Biochemist: The target is an acyltransferase from Alteromonas: MCASTENVNIPEGFSCEGESNFFDIGDAINLTGSVTGNNNKIVIRNTANSKPRNIQLIMNGDGNEISVQKLGRVKGLIIRVGSNLPANNTFLEISPGFTNEGGNRFLLFNSGNVLKIGRDCLFSKNITIRCGDQPHLLFDRSTGDYLDISEGVFIGNRVWVGEEVYITKRATVPSNCLIGAHSVVTKRFENEYCAIAGNPSKVVRENVEWIRNVSVLEDNSDYKKSFYKYYDGFKAD

The starting nanobody, numbered sequentially, is: DVQLQESGGGLVQAGGSLRLSCAASGSIRRIIEIGWWRQAPGKEREFVARIIVLRFTFLADSVKGRFTISIDSAENTLALQMNRLKPEDTAVYYCFAFDFRKYWGQGTQVTVSS

This is the structural model for those sequences.
Amino acid sequence: MCASTENVNIPEGFSCEGESNFFDIGDAINLTGSVTGNNNKIVIRNTANSKPRNIQLIMNGDGNEISVQKLGRVKGLIIRVGSNLPANNTFLEISPGFTNEGGNRFLLFNSGNVLKIGRDCLFSKNITIRCGDQPHLLFDRSTGDYLDISEGVFIGNRVWVGEEVYITKRATVPSNCLIGAHSVVTKRFENEYCAIAGNPSKVVRENVEWIRNVSVLEDNSDYKKSFYKYYDGFKAD
Amino acid sequence: DVQLQESGGGLVQAGGSLRLSCAASGSIRRIIEIGWWRQAPGKEREFVARIIVLRFTFLADSVKGRFTISIDSAENTLALQMNRLKPEDTAVYYCFAFDFRKYWGQGTQVTVSS
């Protein structure tokens, strides 16, 4: 890549103020919004033959990176980087297979914020991930220390996030977990295959596994047998 | 899985320098966090330096301006360059990695004499 002051591949209709910004946006991505700042790299890709995916990006700051690969079905996603106070050197990564039901907001308001989401995650409606609280500031009264030092939010692979979940700075959700609707996730969880729920959230059941739908159940598996034993019990005469 | 092996500890005079290395076995390509923690006798283990997603470096306030953290992805090696060492830096230094599971090295002793 040349060291150039030009912006590269600005999407049609997208507002970009600043220099040396780079866009690589897949054909099925309908990207709206704006970038104000310099040296930002925005890569948002999809697989071929995909229906349009609506993503709004509002970015204020420098040196930020968005890396989103092979999106699945996304019904609406808002990404904000920075507020009226610019955020610099943030990083958002979404691994292949992410899907959502719309109304999701990923808010990287503080410089140095990191949000990483693993493969094949399923996000329901109206989920917020807030990686920091700038422009508002929080201090310890006894020491004077600035407290909103957010190191990131990390979501593993195959995490099912229920409707209206709120995930805050410093949260970590391991792979193969599920988060119950309306939960507030505020801390690092360590174990896979857990159900997490509540405000503040906690592990409510260990050793569980969620399955996207019946079509994924393996023939002759105990899961499929157990489900259809239940389901078939309600068949009409 | 990640296995971590530290080296480079030793005895050094105050004001001196030391470079710690941590060899990682296994892939660190998608690691969330890799870094250094230290534990002085009778104290809790404390954060020294870390690299988040192999990009963003953070140092504890007590070592900013004196220590530098770096990673060589080709060699799978994390380094901590420690300059202007003080007796307060005396501790066992542990390499640490996180990818939804915690991985610790065995530790290497750093002793700074006055």
């Amino acid at each position: 890549m040349c060291a150039s002051t030009e912006n590269v591949n600005i999407p049609e209709g997208f507002s970009c103020e600043g220099e040396s910004n780079f866009f690589d946006i897949g054909d099925a991505i309908n990207l709206t919004g704006s970038v104000t700042g310099n040296n930002n790299k925005i890569v948002i890709r999809n697989t071929a033959n995909s229906k349009p995916r609506n993503i709004q990006l509002i970015m204020n700051g420098d040196g930020n990176e968005i890396s989103v690969q092979k999106l699945g079905r996304v019904k609406g996603l808002i990404i904000r980087v920075g507020s009226n106070l610019p955020a610099n050197n943030t990083f958002l990564e979404i691994s292949p297979g992410f899907t959502n039901e719309g109304g999701n907001r990923f808010l990287l308001f503080n410089s140095g914020n990191v949000l990483k989401i693993g493969r094949d995650c399923l996000f329901s409606k109206n989920i917020t991930i807030r990686c920091g609280d700038q422009p508002h500031l929080l201090f310890d009264r006894s020491t004077g220390d600035y407290l909103d030092i957010s190191e990131g939010v990390f979501i593993g692979n195959r995490v099912w996030v229920g409707e209206e979940v709120y995930i805050t700075k410093r949260a970590t959700v391991p792979s193969n977990c599920l988060i119950g609707a309306h939960s507030v996730v505020t801390k690092r969880f360590e174990n896979e295959y857990c159900a997490i729920a509540g405000n503040p959230s906690k592990v409510v059941r260990e050793n569980v596994e969620w399955i996207r739908n019946v079509s994924v159940l393996e023939d002759n598996s105990d899961y499929k047998k157990s489900f259809y034993k239940y389901y078939d019990g309600f068949k009409a005469d | 899985d990640v296995q971590l092996q530290e080296s480079g500890g030793g005895l050094v005079q105050a004001g001196g320098s030391l470079r710690l290395s941590c060899a990682a076995s296994g892939s660190i390509r998608r690691i969330i966090e890799i870094g250094w923690w230290r534990q002085a006798p009778g104290k809790e283990r404390e954060f020294v330096a870390r690299i988040i997603v192999l990009r963003f470096t953070f140092l504890a306030d007590s070592v900013k301006g004196r220590f530098t953290i770096s990673i060589d992805s080709a060699e799978n090696t994390l380094a901590l360059q420690m300059n202007r060492l003080k007796p307060e830096d005396t501790a066992v230094y542990y390499c640490f990695a996180f990818d939804f599971r915690k991985y610790w090295g065995q530790g290497t002793q750093v002793t700074v004499s006055s």

Structural biologist: Every structure and binding outcome here is a computed prediction, unconfirmed by measurement.

Biochemist: The first step is I32→V/V53→L/F100→D in the nanobody. What do the old residues touch?

Structural biologist: I32 in CDR1 meets target F154, and V53 in CDR2 meets target V114. F100 in CDR3 lies against the target's F154, I155, G156, T172, V173 and P174. Predicted binding is far weaker, with no reliable pose. A carboxylate probably suits that largely nonpolar patch poorly.

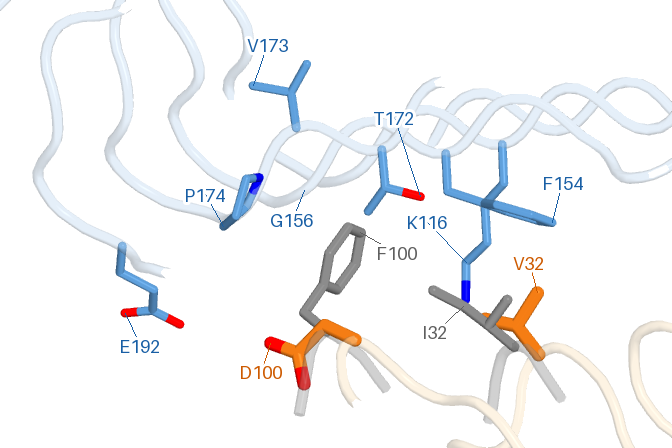
F100→D and I32→V near target F154 and P174, with old side chains gray, new ones orange and target residues blue. Dashes in these pictures mark polar contacts in a single prediction; a bond that most other predictions lack is treated as absent in the text.

Biochemist: What about V53→I/F100→I, at two of the same sites?

Structural biologist: It ranks far worse and has no dependable placement. Both remain hydrophobic, so shape may matter: isoleucine lacks phenylalanine's broad, flat face.

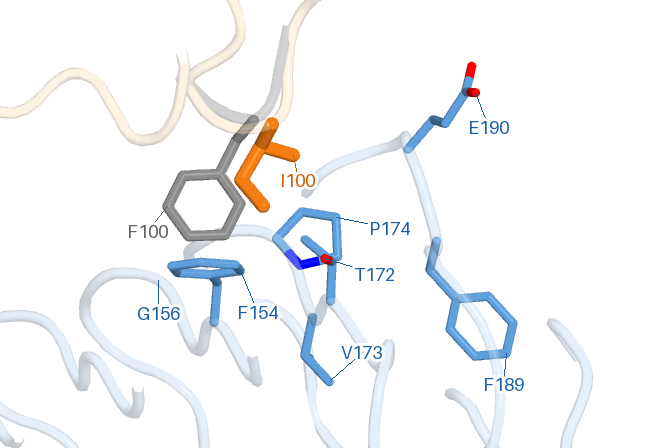
F100→I, overlaid on the earlier pose, near target F154, T172 and P174.

Biochemist: And R30→V/R55→Y/F56→L?

Structural biologist: R30 hydrogen-bonds to target K116 through a backbone contact. In CDR2, R55 forms a salt bridge with target E65, and both R55 and F56 touch target F91, with F56 also reaching V114. The predicted effect is negative, and the pose is uncertain. Losing the salt bridge is one possible cause.

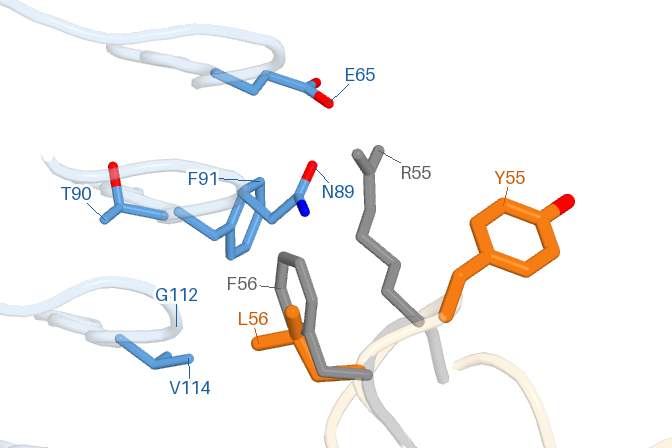
R55→Y and F56→L, overlaid on the earlier pose, near target E65, F91 and V114.

Biochemist: How does R50→K/I52→V/F56→I fare, all in CDR2?

Structural biologist: R50 pairs with target E151, I52 touches target F154, and F56 rests on target F91 and V114. The variant is predicted to bind more tightly and becomes the parent sequence. K50 keeps the salt bridge, though near target R188's like charge. V52 meets target V114 and F154, and I56 meets G112 and V114. Smaller side chains may let the loop settle better, but no single change can take the credit.

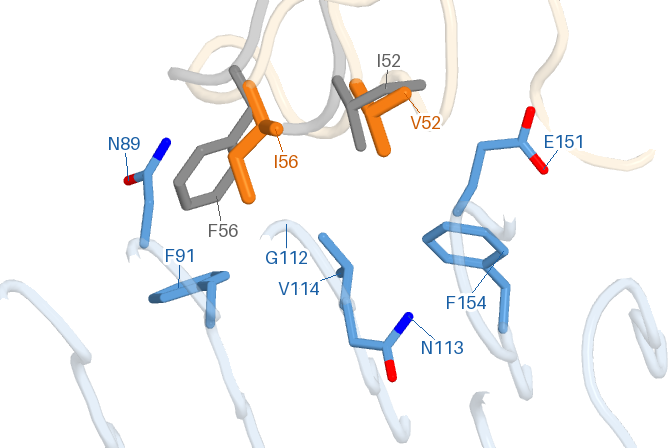
F56→I and I52→V near target G112, V114 and F154.

Biochemist: From that parent, what does I32→F/R55→H/I56→L do?

Structural biologist: I32 still touches target F154, R55 pairs with E65, and I56 contacts G112 and V114. This is expected to be a weaker binder, in a different pose. F32 spreads across target V114, K116 and G152 through F154, H55 hydrogen-bonds to the target S150 backbone, and L56 moves to I149 and E151. Those contacts apparently cannot make up for the old arrangement, including its salt bridge.

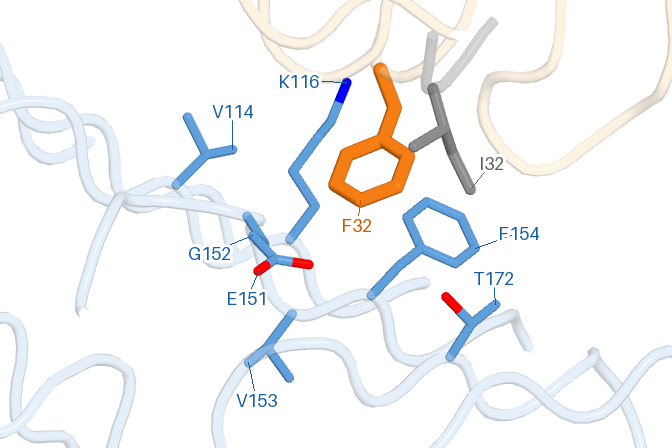
I32→F near target V114, K116 and F154.

Biochemist: Next is R30→K/I56→A/F58→E.

Structural biologist: R30 now only grazes target K116, I56 sits against G112 and V114, and F58 in CDR2 lies along target I149 and E151. Predicted binding is much weaker, without a trustworthy pose. Alanine offers less nonpolar surface, and glutamate might repel target E151.

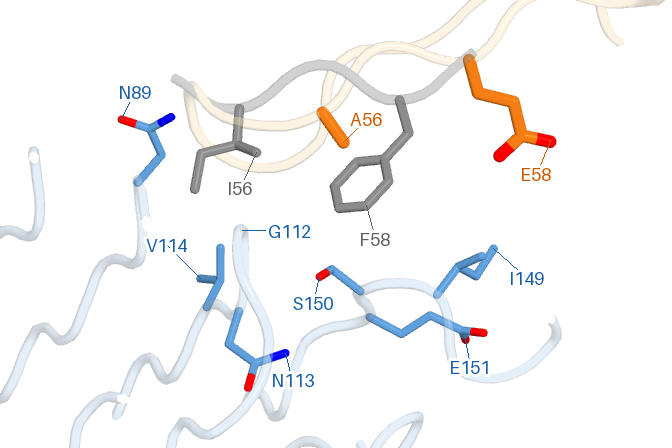
I56→A and F58→E near target V114, I149 and E151.

Biochemist: And the polar substitutions R30→Q/I56→T/F100→N?

Structural biologist: They replace the light touch on target K116, the contact with G112 and V114, and the ring covering the patch from F154 to P174. The variant ranks far worse. Q30 still grazes K116, T56 only brushes its target neighbors, and N100 keeps just P174. Binder F58 also loses target I149. The lost hydrophobic packing is the likely explanation.

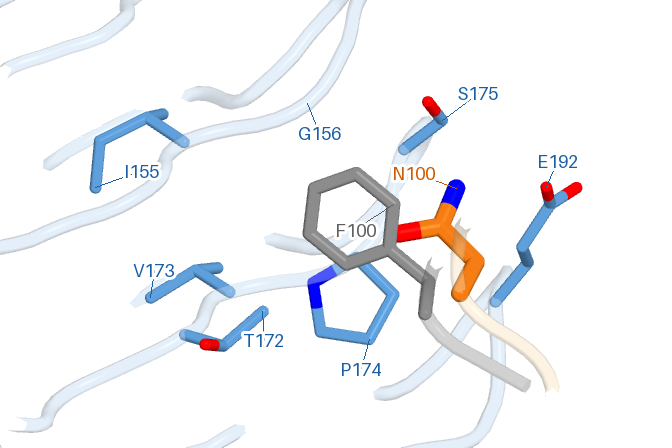
F100→N near target G156, T172 and P174.

Biochemist: What happens with R30→S/R55→E/F98→A?

Structural biologist: R30 is marginal, R55 pairs with target E65, and F98 in CDR3 leans on target T172 and R188. The predicted effect is strongly negative, and no convincing pose emerges. In the parent's arrangement, E55 would face another acid and A98 would leave a gap, so either could hurt.

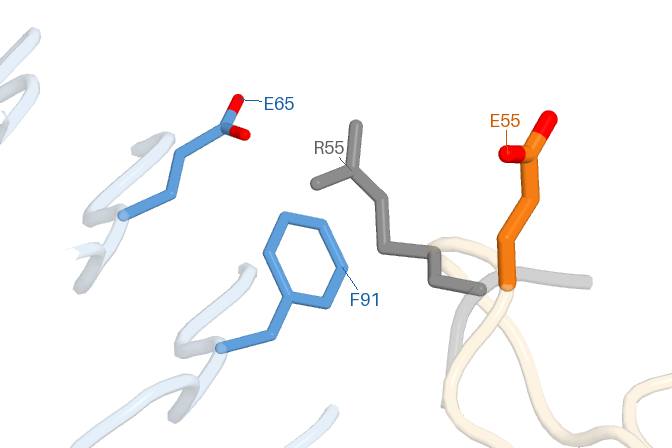
R55→E, overlaid on the earlier pose, near target E65 and F91.

Biochemist: How about I32→L/I56→K?

Structural biologist: I32 touches target F154, and I56 touches G112 and V114. This variant is predicted to bind more weakly. L32 adds target K116, while K56 trades its old partners for F91 and a hydrogen bond to the N89 backbone. Binder F58 again loses target I149. Lysine may be a poor substitute for compact nonpolar packing.

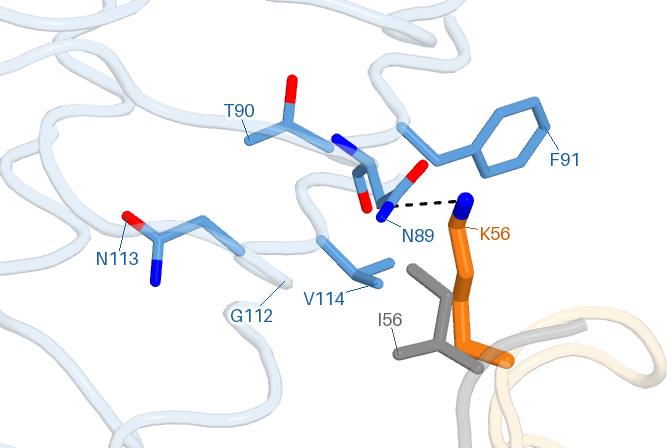
I56→K near target N89, F91 and V114.

Biochemist: And I32→M/F100→Q?

Structural biologist: Both old residues touch target F154, with F100 extending to P174. Predicted binding is far weaker, and the placement is unreliable. A flexible, polar glutamine probably cannot stand in for the ring, although methionine may contribute.

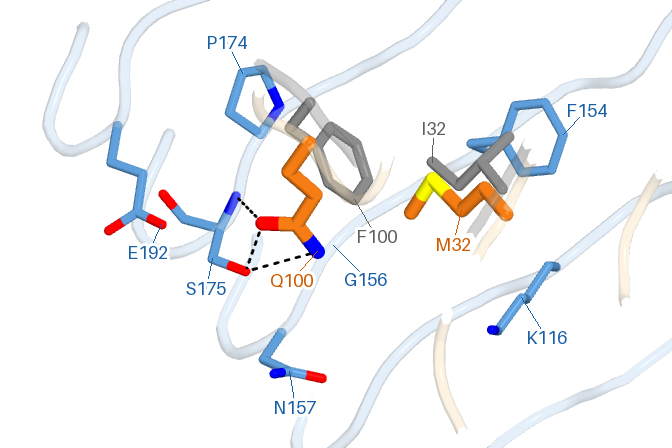
F100→Q and I32→M near target K116, F154 and P174.

Biochemist: What about R29→K/I32→L, in CDR1?

Structural biologist: R29 has no persistent target contact, and I32 rests on target F154. The pair ranks better and becomes the parent sequence. L32 reaches target K116 as well as F154, while K29 remains uninvolved. Leucine may fit that surface better, which would point to K56 as the trouble in the earlier L32 variant. The contacts do not explain any contribution from K29.

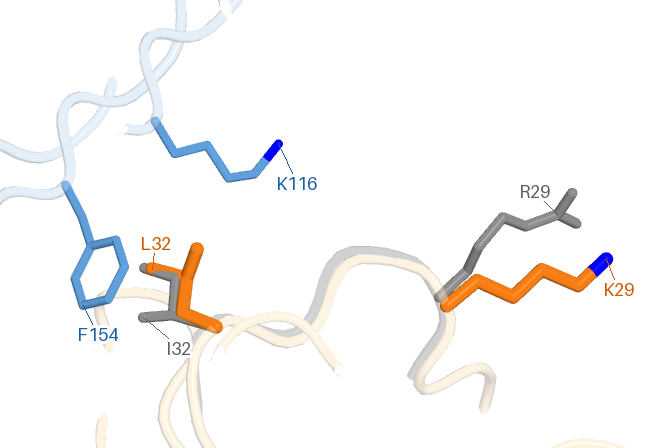
I32→L and R29→K, shown with target K116 and F154.

Biochemist: From there, what does V53→T/F100→L do?

Structural biologist: V53 now touches target F91 and V114, and F100 covers its usual patch. The result is expected to be a much weaker binder, with no well-defined pose. Threonine brings a hydroxyl to a nonpolar site, and leucine may cover too little of the ring's footprint.

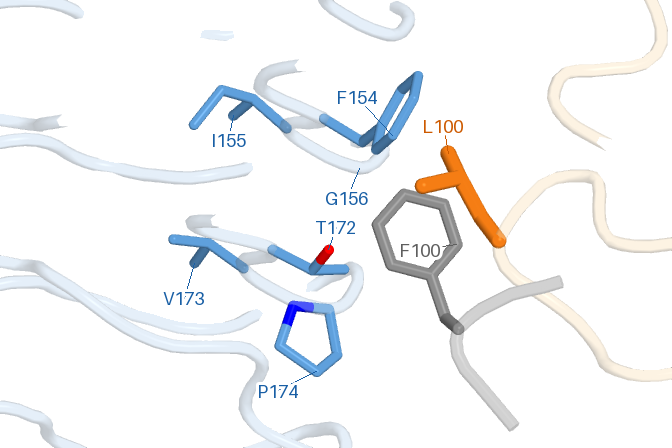
F100→L near target F154, T172 and P174.

Biochemist: And R55→G/F58→Y?

Structural biologist: R55 contacts target E65 and F91, while F58 lies along I149, S150 and E151. The variant ranks far worse and binds in a different modelled pose. G55 makes no lasting contact, and Y58 only skims target E151. Losing arginine's anchoring could explain the shift, though the added hydroxyl is not tested separately.

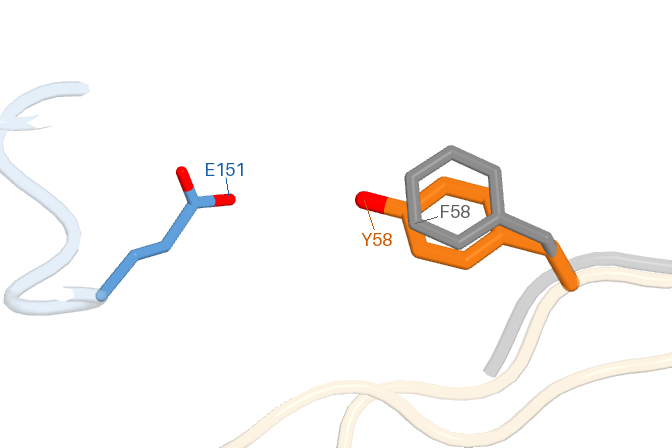
F58→Y near target E151, with the old binder overlaid on the new pose.

Biochemist: Now I56→L/F58→I/F98→I.

Structural biologist: I56 nestles among target N89, T90, G112 and V114. F58 covers target I149 through E151, and F98 meets T172 and R188. The predicted effect is strongly negative, leaving no credible pose. All three stay hydrophobic, which suggests that aromatic surface or precise shape matters.

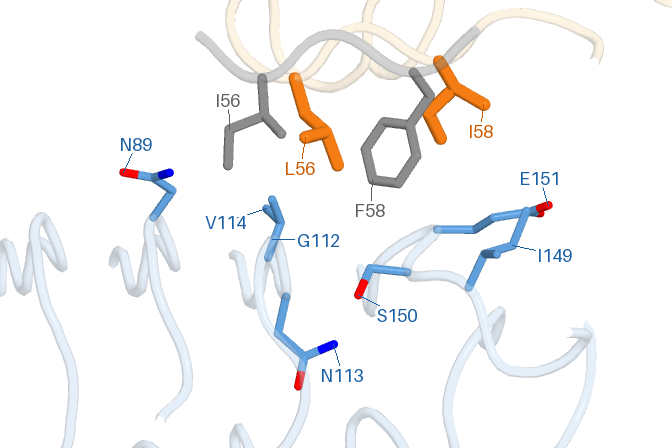
I56→L and F58→I near target V114, I149 and E151.

Biochemist: What about E33→L/R55→G?

Structural biologist: E33 in CDR1 forms a salt bridge with target R188 and touches F154, though it is close to the acidic E151. R55 pairs with target E65. Predicted binding is much weaker, with the pose unresolved. Removing both salt bridges probably outweighs any relief from repulsion.

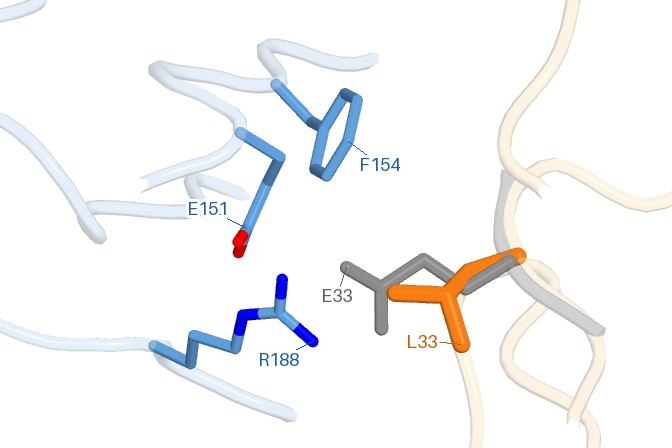
E33→L, overlaid on the earlier pose, near target E151, F154 and R188.

Biochemist: And K50→Y/I56→Y?

Structural biologist: K50 pairs with target E151, and I56 fits between N89, T90, G112 and V114. This is predicted to bind far more weakly, and no pose can be trusted. Y50 cannot form the salt bridge, and Y56 may crowd its site.

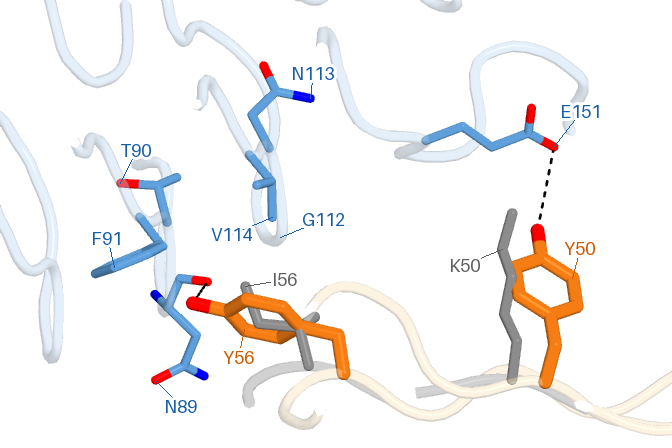
I56→Y and K50→Y near target N89, V114 and E151.

Biochemist: Which design comes out best overall?

Structural biologist: The one carrying R29→K/I32→L/R50→K/I52→V/F56→I. Its predicted binding is far stronger than the starting nanobody's, with moderate confidence in the interface.

Its sequence is: DVQLQESGGGLVQAGGSLRLSCAASGSIKRILEIGWWRQAPGKEREFVAKIVVLRITFLADSVKGRFTISIDSAENTLALQMNRLKPEDTAVYYCFAFDFRKYWGQGTQVTVSS

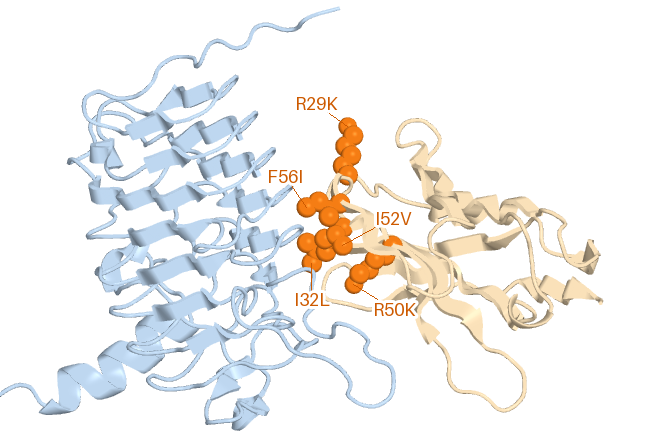
The final complex, with the target pale blue, the binder pale orange and side chains that differ from the start as orange spheres.

Biochemist: So what does this target want from a binder?

Structural biologist: The predictions favor fitted hydrophobic contacts held between complementary charges. They favor phenylalanine at binder position 100, against target F154 through G156 and T172 through P174; every variant replacing it ranks far worse. Phenylalanines at 58, along target I149 through E151, and at 98, against T172 and R188, also appear worth keeping.

Aliphatic side chains suit the surface around target V114 and F154: binder L32, V52, V53 and I56. For salt bridges, the predictions favor binder R55 opposite target E65, K50 opposite E151, and E33 opposite R188.

Every step combines changes, so these preferences are inferences. They argue against removing or reversing those charges, putting polar or charged groups at 56 or 100, and assuming that one hydrophobic side chain can replace another.